# Fitting a helical minibinder to the small subunit of exodeoxyribonuclease 7

A tyrosine supplies the only aromatic ring in this binding site on the exodeoxyribonuclease 7 small subunit from Porphyromonas. The rest of the site is mostly helical, with leucines, isoleucines and valines interspersed among polar and acidic residues.

Target sequence: MTDASNAQTEQPQQTYQEAITRIQEIVRLLETGDIEVDELTKLIEEATGLIQFCSTRLTSIDKEVSQLLQQLDESSE

Starting design, an 82-residue minibinder: SIEAIKELLRQIRRALHRMKKVLDEIAGKIAEVVENVDSPREAIRLVAQLLRELEADAAGFVAEIRSLLRQIERELEEMAAS

Modelled complex:
């Protein structure tokens, strides 16, 4: 219980933050405007993949929290 | 107390659900831009705008999660001290 509720690992949040940081970098690259068409496509695909990765991680974390809540509710009888 | 921790966990779930919805919606809007916008410069502008909206939402989400986790930690420390 305590390990999951403590978020002691912070590893899922660090990976999420790393993805967001890369997305910020992609925004700067898109806004500077010196990008060839093939590189643009790759950057948009990378940003989309990072967004989908973050969405999947949040779903996984939600399942863990749901399990903790269920355990706490069941132990109260 | 355990009830306080349960409520904080429910708040975390609500924040996770909100942020997941934002991520899914922005991914969908990017796909729409790629499919429907013919000008590469306009597509770049629209995608960059969507990603900046995501960045703002993500910052608020991270701050909310950190605050909730600190509150849980304090609850656990109080329970251990009593």
């Amino acid at each position: 219980m305590t390990d999951a509720s403590n978020a002691q690992t912070e590893q899922p949040q660090q990976t999420y933050q790393e993805a967001i940081t890369r997305i910020q970098e992609i925004v700067r690259l898109l806004e500077t405007g010196d990008i060839e068409v093939d590189e643009l496509t790759k950057l948009i695909e990378e940003a989309t993949g990072l967004i989908q990765f973050c969405s999947t991680r949040l779903t996984s974390i939600d399942k863990e929290v749901s399990q903790l809540l269920q355990q706490l509710d069941e132990s109260s009888e | 107390s355990i009830e306080a921790i349960k409520e904080l966990l429910r708040q975390i779930r609500r924040a996770l659900h909100r942020m997941k919805k934002v991520l899914d919606e922005i991914a969908g809007k990017i796909a729409e831009v790629v499919e429907n916008v013919d000008s590469p410069r306009e597509a770049i502008r629209l995608v960059a705008q969507l990603l900046r909206e995501l960045e703002a939402d993500a910052a608020g989400f991270v701050a909310e999660i950190r605050s909730l986790l600190r509150q849980i930690e304090r609850e656990l420390e109080e329970m251990a001290a009593s």

Nothing was measured in a lab; the structures and outcomes here are all computed predictions.

The binder's first helix lay along the target from Ile51 to Asp73. Its second helix covered mainly the earlier part of the target, from Tyr16 to Ile51. Each mutant was made from the running best and compared with it.

## The second helix and the target's loop

The binder bearing I44A was predicted to stick to the target better than the starting design. This second-helix position rested against target Leu30 and Leu40 before and after, but nearby binder Arg41 gained hydrogen bonds to the backbone of target loop residues Gly33 and Ile35, plus contact with Leu40. The smaller side chain may have let this region settle closer. The mutant became the running best.

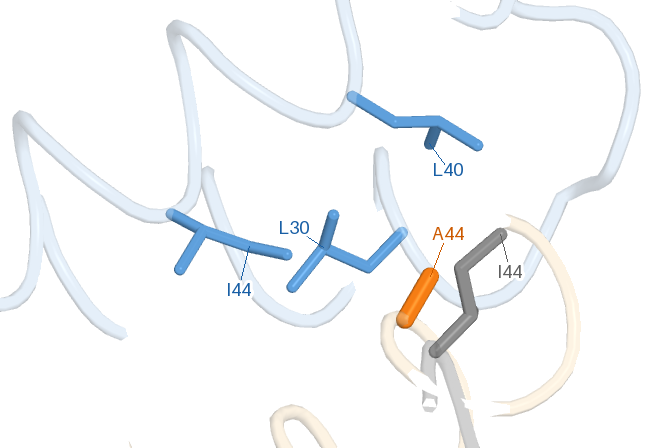
I44A beside target Leu30, Leu40 and Ile44, with the old side chain in gray, the new one in orange and target residues in blue. Here and below, any dashes link polar atoms that lie close in one sampled model; the discussion ignores those that don't recur across predictions.

The P40Y mutant and the running best were predicted to bind about the same. Tyrosine kept proline's contact with target Val37 and added Leu40, while binder Arg41 lost its contacts with target Ile35 and Leu40, and binder Ala44 left target Leu30. Gains and losses perhaps cancelled, and proline stayed.

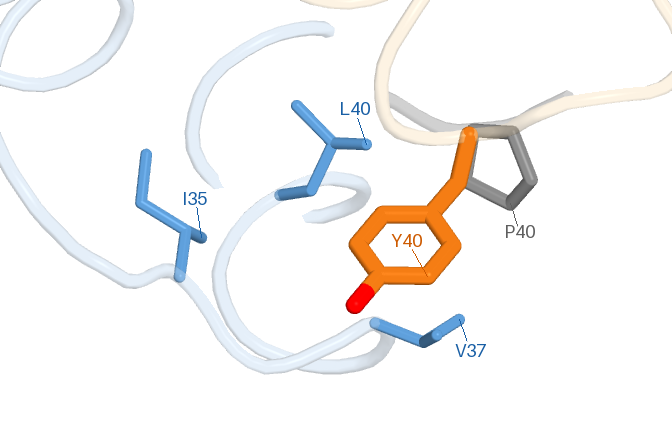
P40Y with target Ile35, Val37 and Leu40.

With A48V, the binder was expected to bind much as before. Both side chains met target Leu30 and Glu31, so the extra bulk found no new partner, and binder Ala44 and Val47 lost touch with target Leu30. Alanine was retained.

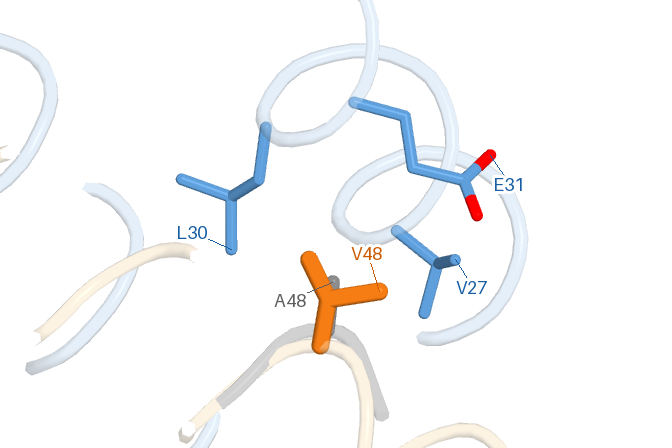
A48V near target Val27, Leu30 and Glu31.

## The middle of the second helix

L51V left the binder's modelled hold on the target looser. Leucine had reached target Ile23, Val27 and Ala47, whereas valine, one carbon shorter, missed Ala47. Spanning this hydrophobic patch probably takes the longer side chain, and leucine stayed.

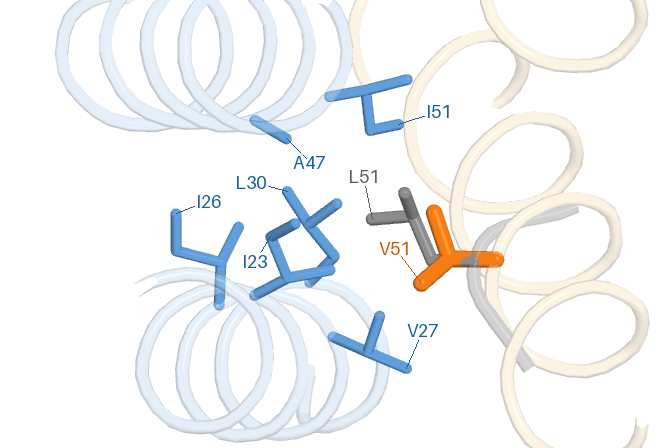
L51V among target Ile23, Val27, Ala47 and their neighbours.

The binder bearing E55L stuck better than the running best in the prediction. Glutamate had leaned on target Gln24; leucine kept that contact and added Ile23. A nonpolar side chain likely suits the edge of this patch, where a charged group would pay for shedding water. Leu55 was carried forward alongside Ala44.

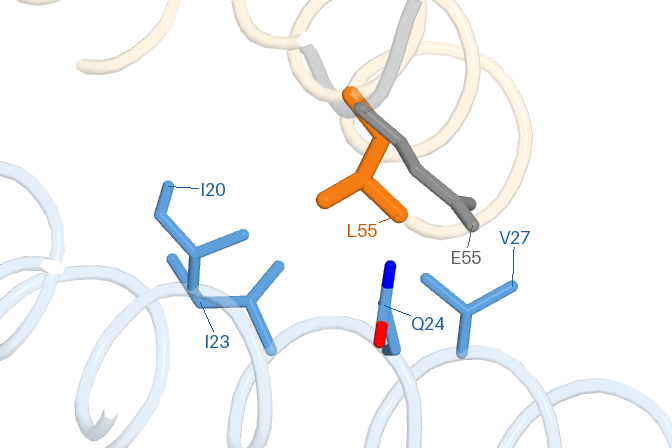
E55L facing target Ile20, Ile23, Gln24 and Val27.

## The binder's loop and the helices on either side

For V37T versus the running best, computed binding came out about even. Neither valine nor the similarly shaped threonine made lasting contact with the target from this binder loop position, which plausibly explains the tie. Valine remained.

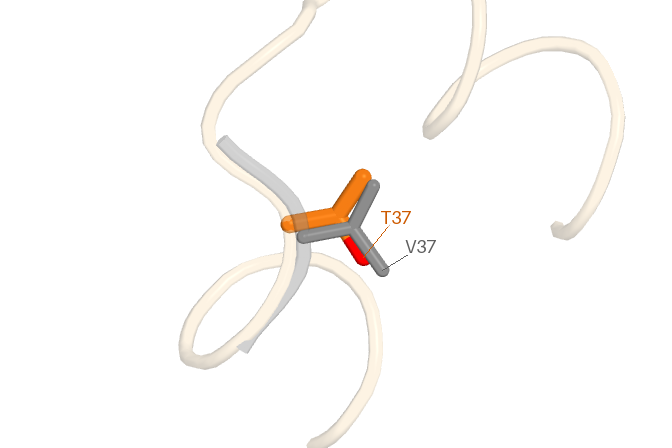
V37T, with no target residue near enough to be drawn.

With L23S, A27S, L51I and L55F together, the binder was predicted to bind far less avidly. On the first helix, Leu23 had nestled against target Ile51, Cys54, Ser55 and Leu58, but serine only grazed Ile51 and Ser55; position 27 stayed marginal. On the second, the new isoleucine traded target Ile23 and Ala47 for Ile51, while phenylalanine added target Ile20. Lost hydrophobic packing is a likely cause, though no single replacement can be blamed. None was kept.

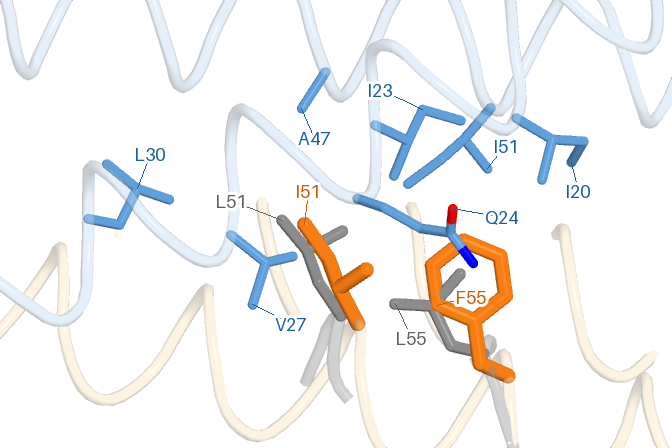
L51I and L55F with target residues including Ile20, Ile23, Gln24, Val27 and Ile51.

H17Y, A48Y, L51W and F61I left the predicted hold far looser. The original residues had supplied a hydrogen bond to target Asp62 and packing against target Leu30, Ile23 and Tyr16, among others. The mutant could not be placed reliably on the target, so its contacts offer no explanation, and crowding by the new rings is only a guess. The running best stood.

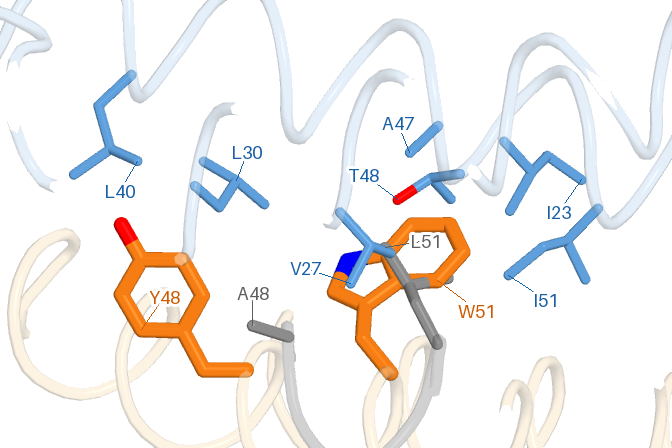
L51W and A48Y with target residues including Ile23, Val27, Leu30 and Ala47.

The binder bearing I12V, R13M, H17K and R41F was modelled as sticking worse than the running best. Target Asp62 lost both its salt bridge with binder Arg13 and its hydrogen bond with His17. Phenylalanine, whose side chain has no hydrogen-bond donor, gave up Arg41's links to the target loop, while position 12 still just brushed target Val65. The polar losses may have added up, and the set was dropped.

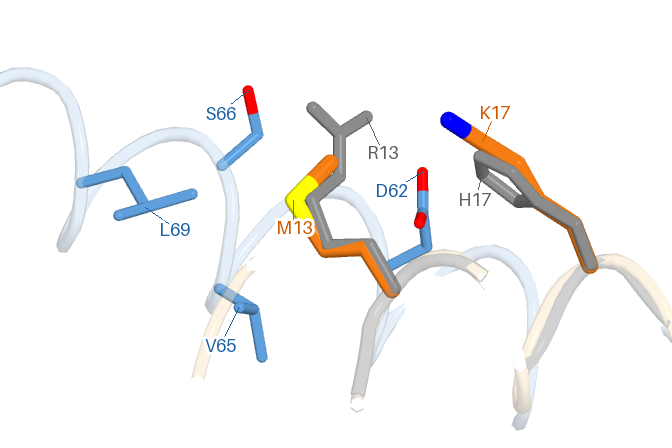
R13M and H17K opposite target Asp62, Val65, Ser66 and Leu69.

Set against the running best, P40G was predicted to bind about equally. Glycine gave up proline's contact with target Val37 and only skimmed Leu40, while binder Ala48 picked up target Glu31. Together with the tyrosine result, this suggested a tolerant position. Proline again stayed.

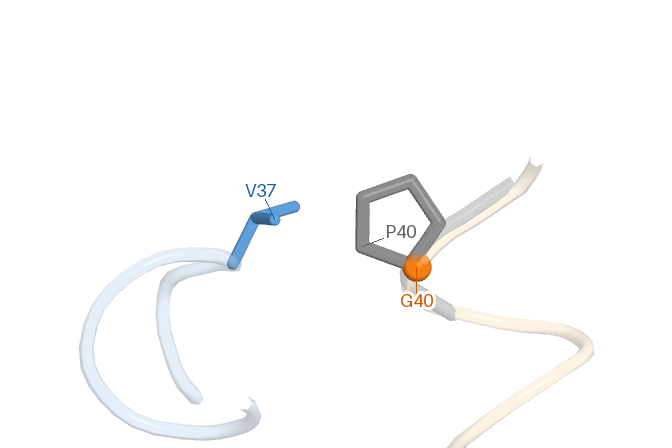
P40G next to target Val37.

With K6W, R13Y, L16N and L51M, the binder was expected to bind much less avidly. Its first helix lost the salt bridges from Lys6 to target Asp73 and from Arg13 to target Asp62, as well as His17's hydrogen bond. Polar asparagine scarcely reached target Ile61 and Asp62, where Leu16 had been seated. Methionine kept Leu51's partners and added target Ile26, so the contacts point toward the first helix without isolating a cause. The mutant was set aside.

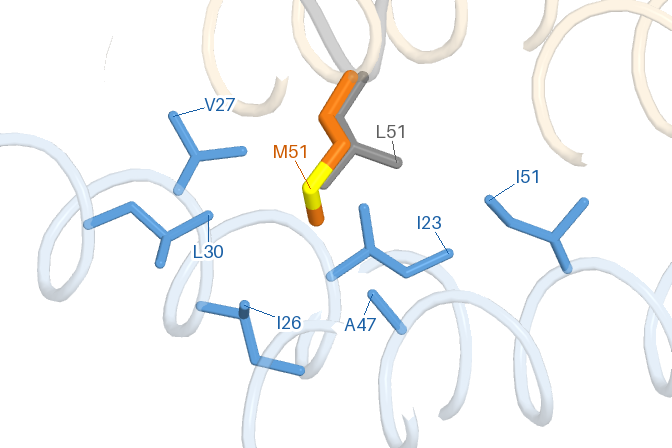
L51M amid target residues including Ile23, Ile26, Val27 and Ala47.

K20T, A27W, A48Y and L55S made the computed grip far looser. Threonine lost Lys20's hydrogen bond to target Ser55, and the binder's new serine exchanged leucine's packing on target Ile23 and Gln24 for a hydrogen bond to Gln24. Both aromatic side chains gained contacts, tryptophan with target Thr48 and Ile51, tyrosine with Val27 and Glu31. However, binder Arg52 lost that same Val27 and Glu31, perhaps displaced by the tyrosine. None of these replacements went forward.

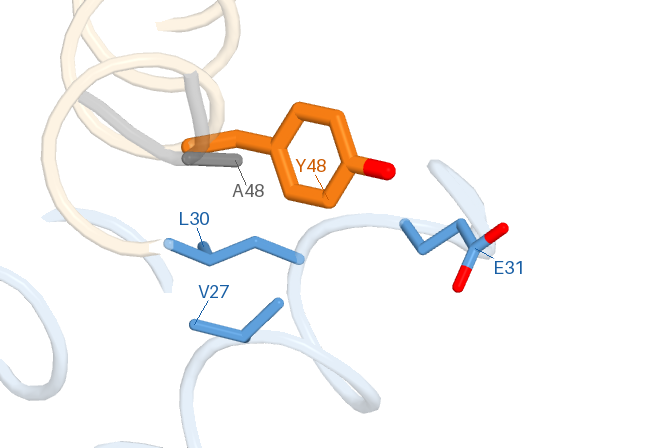
A48Y against target Val27, Leu30 and Glu31.

## The two ends of the interface

The binder bearing L9Y was predicted to stick about as well as the running best. Tyrosine preserved this first-helix position's contacts with target Val65, Leu68 and Leu69 and extended to Leu72, but binder Arg10 slipped off target Leu69. There seemed to be room for a ring but little reward, and leucine was retained.

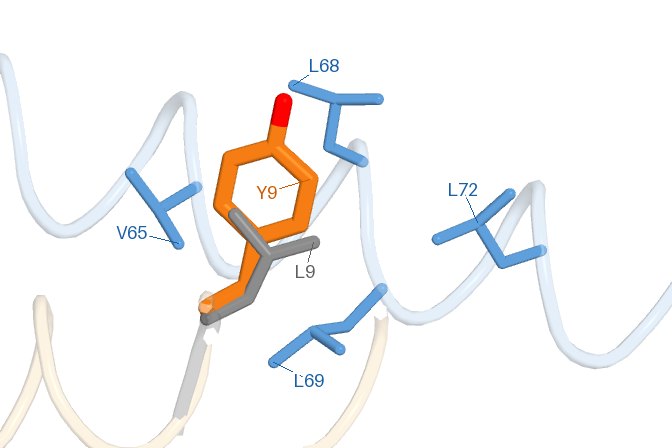
L9Y alongside target Val65, Leu68, Leu69 and Leu72.

Compared with the running best, the A44I mutant bound more weakly in the prediction. Restoring isoleucine added contact with target Leu30, which alanine no longer reached, but cost binder Arg41 its hydrogen bond to target Ile35. This supported a preference for a small residue here. P40Y had lost the same bond without penalty, however, so that bond is unlikely to be the whole explanation. Alanine stayed.

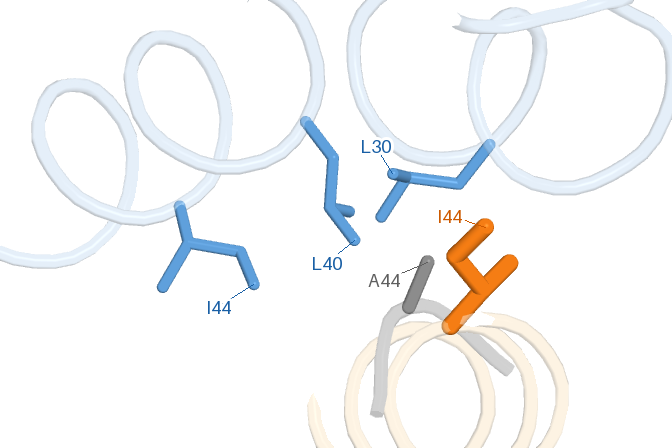
A44I beside target Leu30, Leu40 and Ile44.

## Around target Tyr16 and Asp62

With I5V, M19H, K21R and L54V, the binder was predicted to bind more avidly. Histidine kept methionine's contact with target Leu58 and also reached Tyr16, both packing against it and forming a hydrogen bond, as a polar ring can. Binder positions 5 and 21 had little or no contact before or after, and position 54 still met target Ile51. Elsewhere, binder Ile2 gained target Leu72, and binder Lys20 took over from Leu23 on target Leu58. His19 is a plausible contributor, but it was never tried alone. The whole set entered the running best.

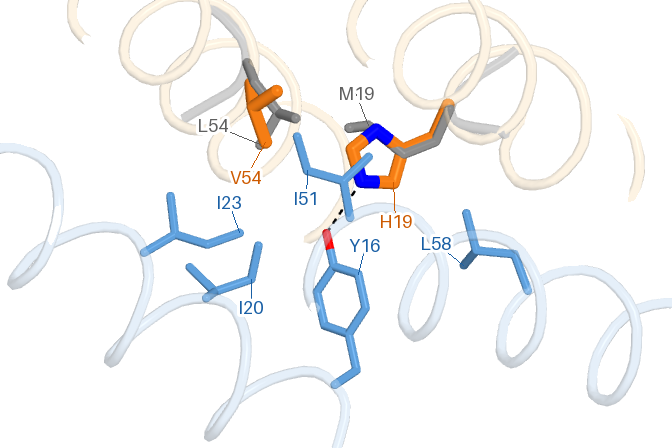
M19H and L54V with target Tyr16, Ile20, Ile23, Ile51 and Leu58.

R13L left the modelled hold about as it was. Arginine had formed a salt bridge with target Asp62 and touched Val65 and Ser66; leucine simply lay against Asp62 and Val65, and binder His17 lost its packing on Asp62. The salt bridge thus appeared dispensable here, perhaps because water competes for such charges. Arginine remained.

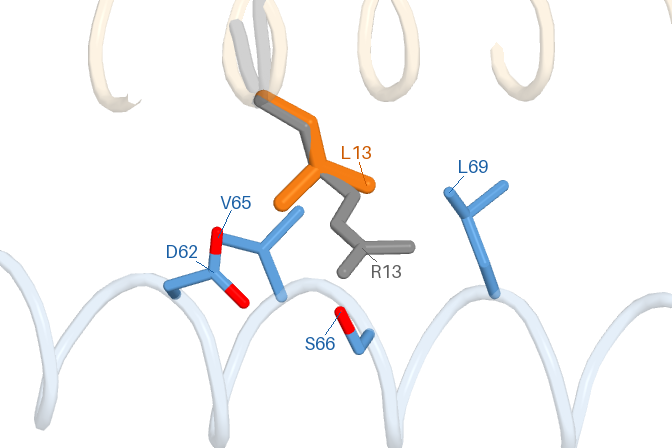
R13L opposite target Asp62, Val65, Ser66 and Leu69.

## The whole interface

The overall best carried I5V, M19H, K21R, I44A, L54V and E55L. It was predicted to bind far better than the starting design, with a confidently modelled interface.

Final sequence: SIEAVKELLRQIRRALHRHKRVLDEIAGKIAEVVENVDSPREAARLVAQLLREVLADAAGFVAEIRSLLRQIERELEEMAAS

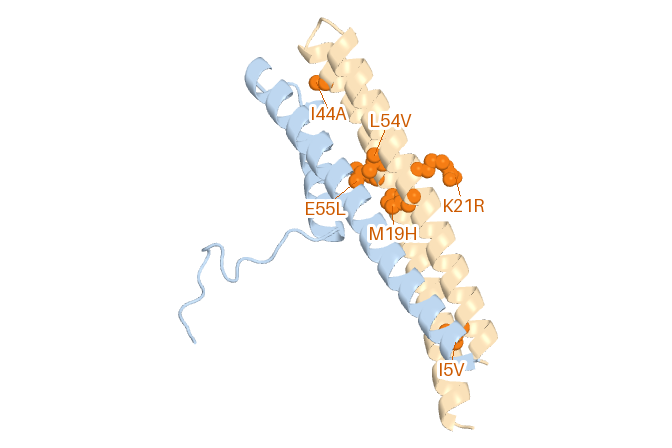
The final complex, with the target in pale blue, the binder in pale orange and side chains that differ from the start as orange spheres.

Against this target, the predictions favored a hydrophobic face with carefully sized side chains. The clearest evidence came from the binder's second helix: leucine at 51 to span target Ile23, Val27 and Ala47, leucine over glutamate at 55, and a small alanine at 44, near where Arg41 met the target loop. On evidence from grouped replacements only, they also favored leucines at binder positions 16 and 23, histidine at 19 facing target Tyr16, and polar contacts from binder Lys6, His17 and Lys20 to target Asp73, Asp62 and Ser55, respectively.

Binder positions 9, 13, 37, 40 and 48 tolerated the single replacements tried. The predictions argued against shortening Leu51 to valine, enlarging Ala44 to isoleucine, and combinations that turned interface leucines into small polar residues or brought in several bulky rings at once.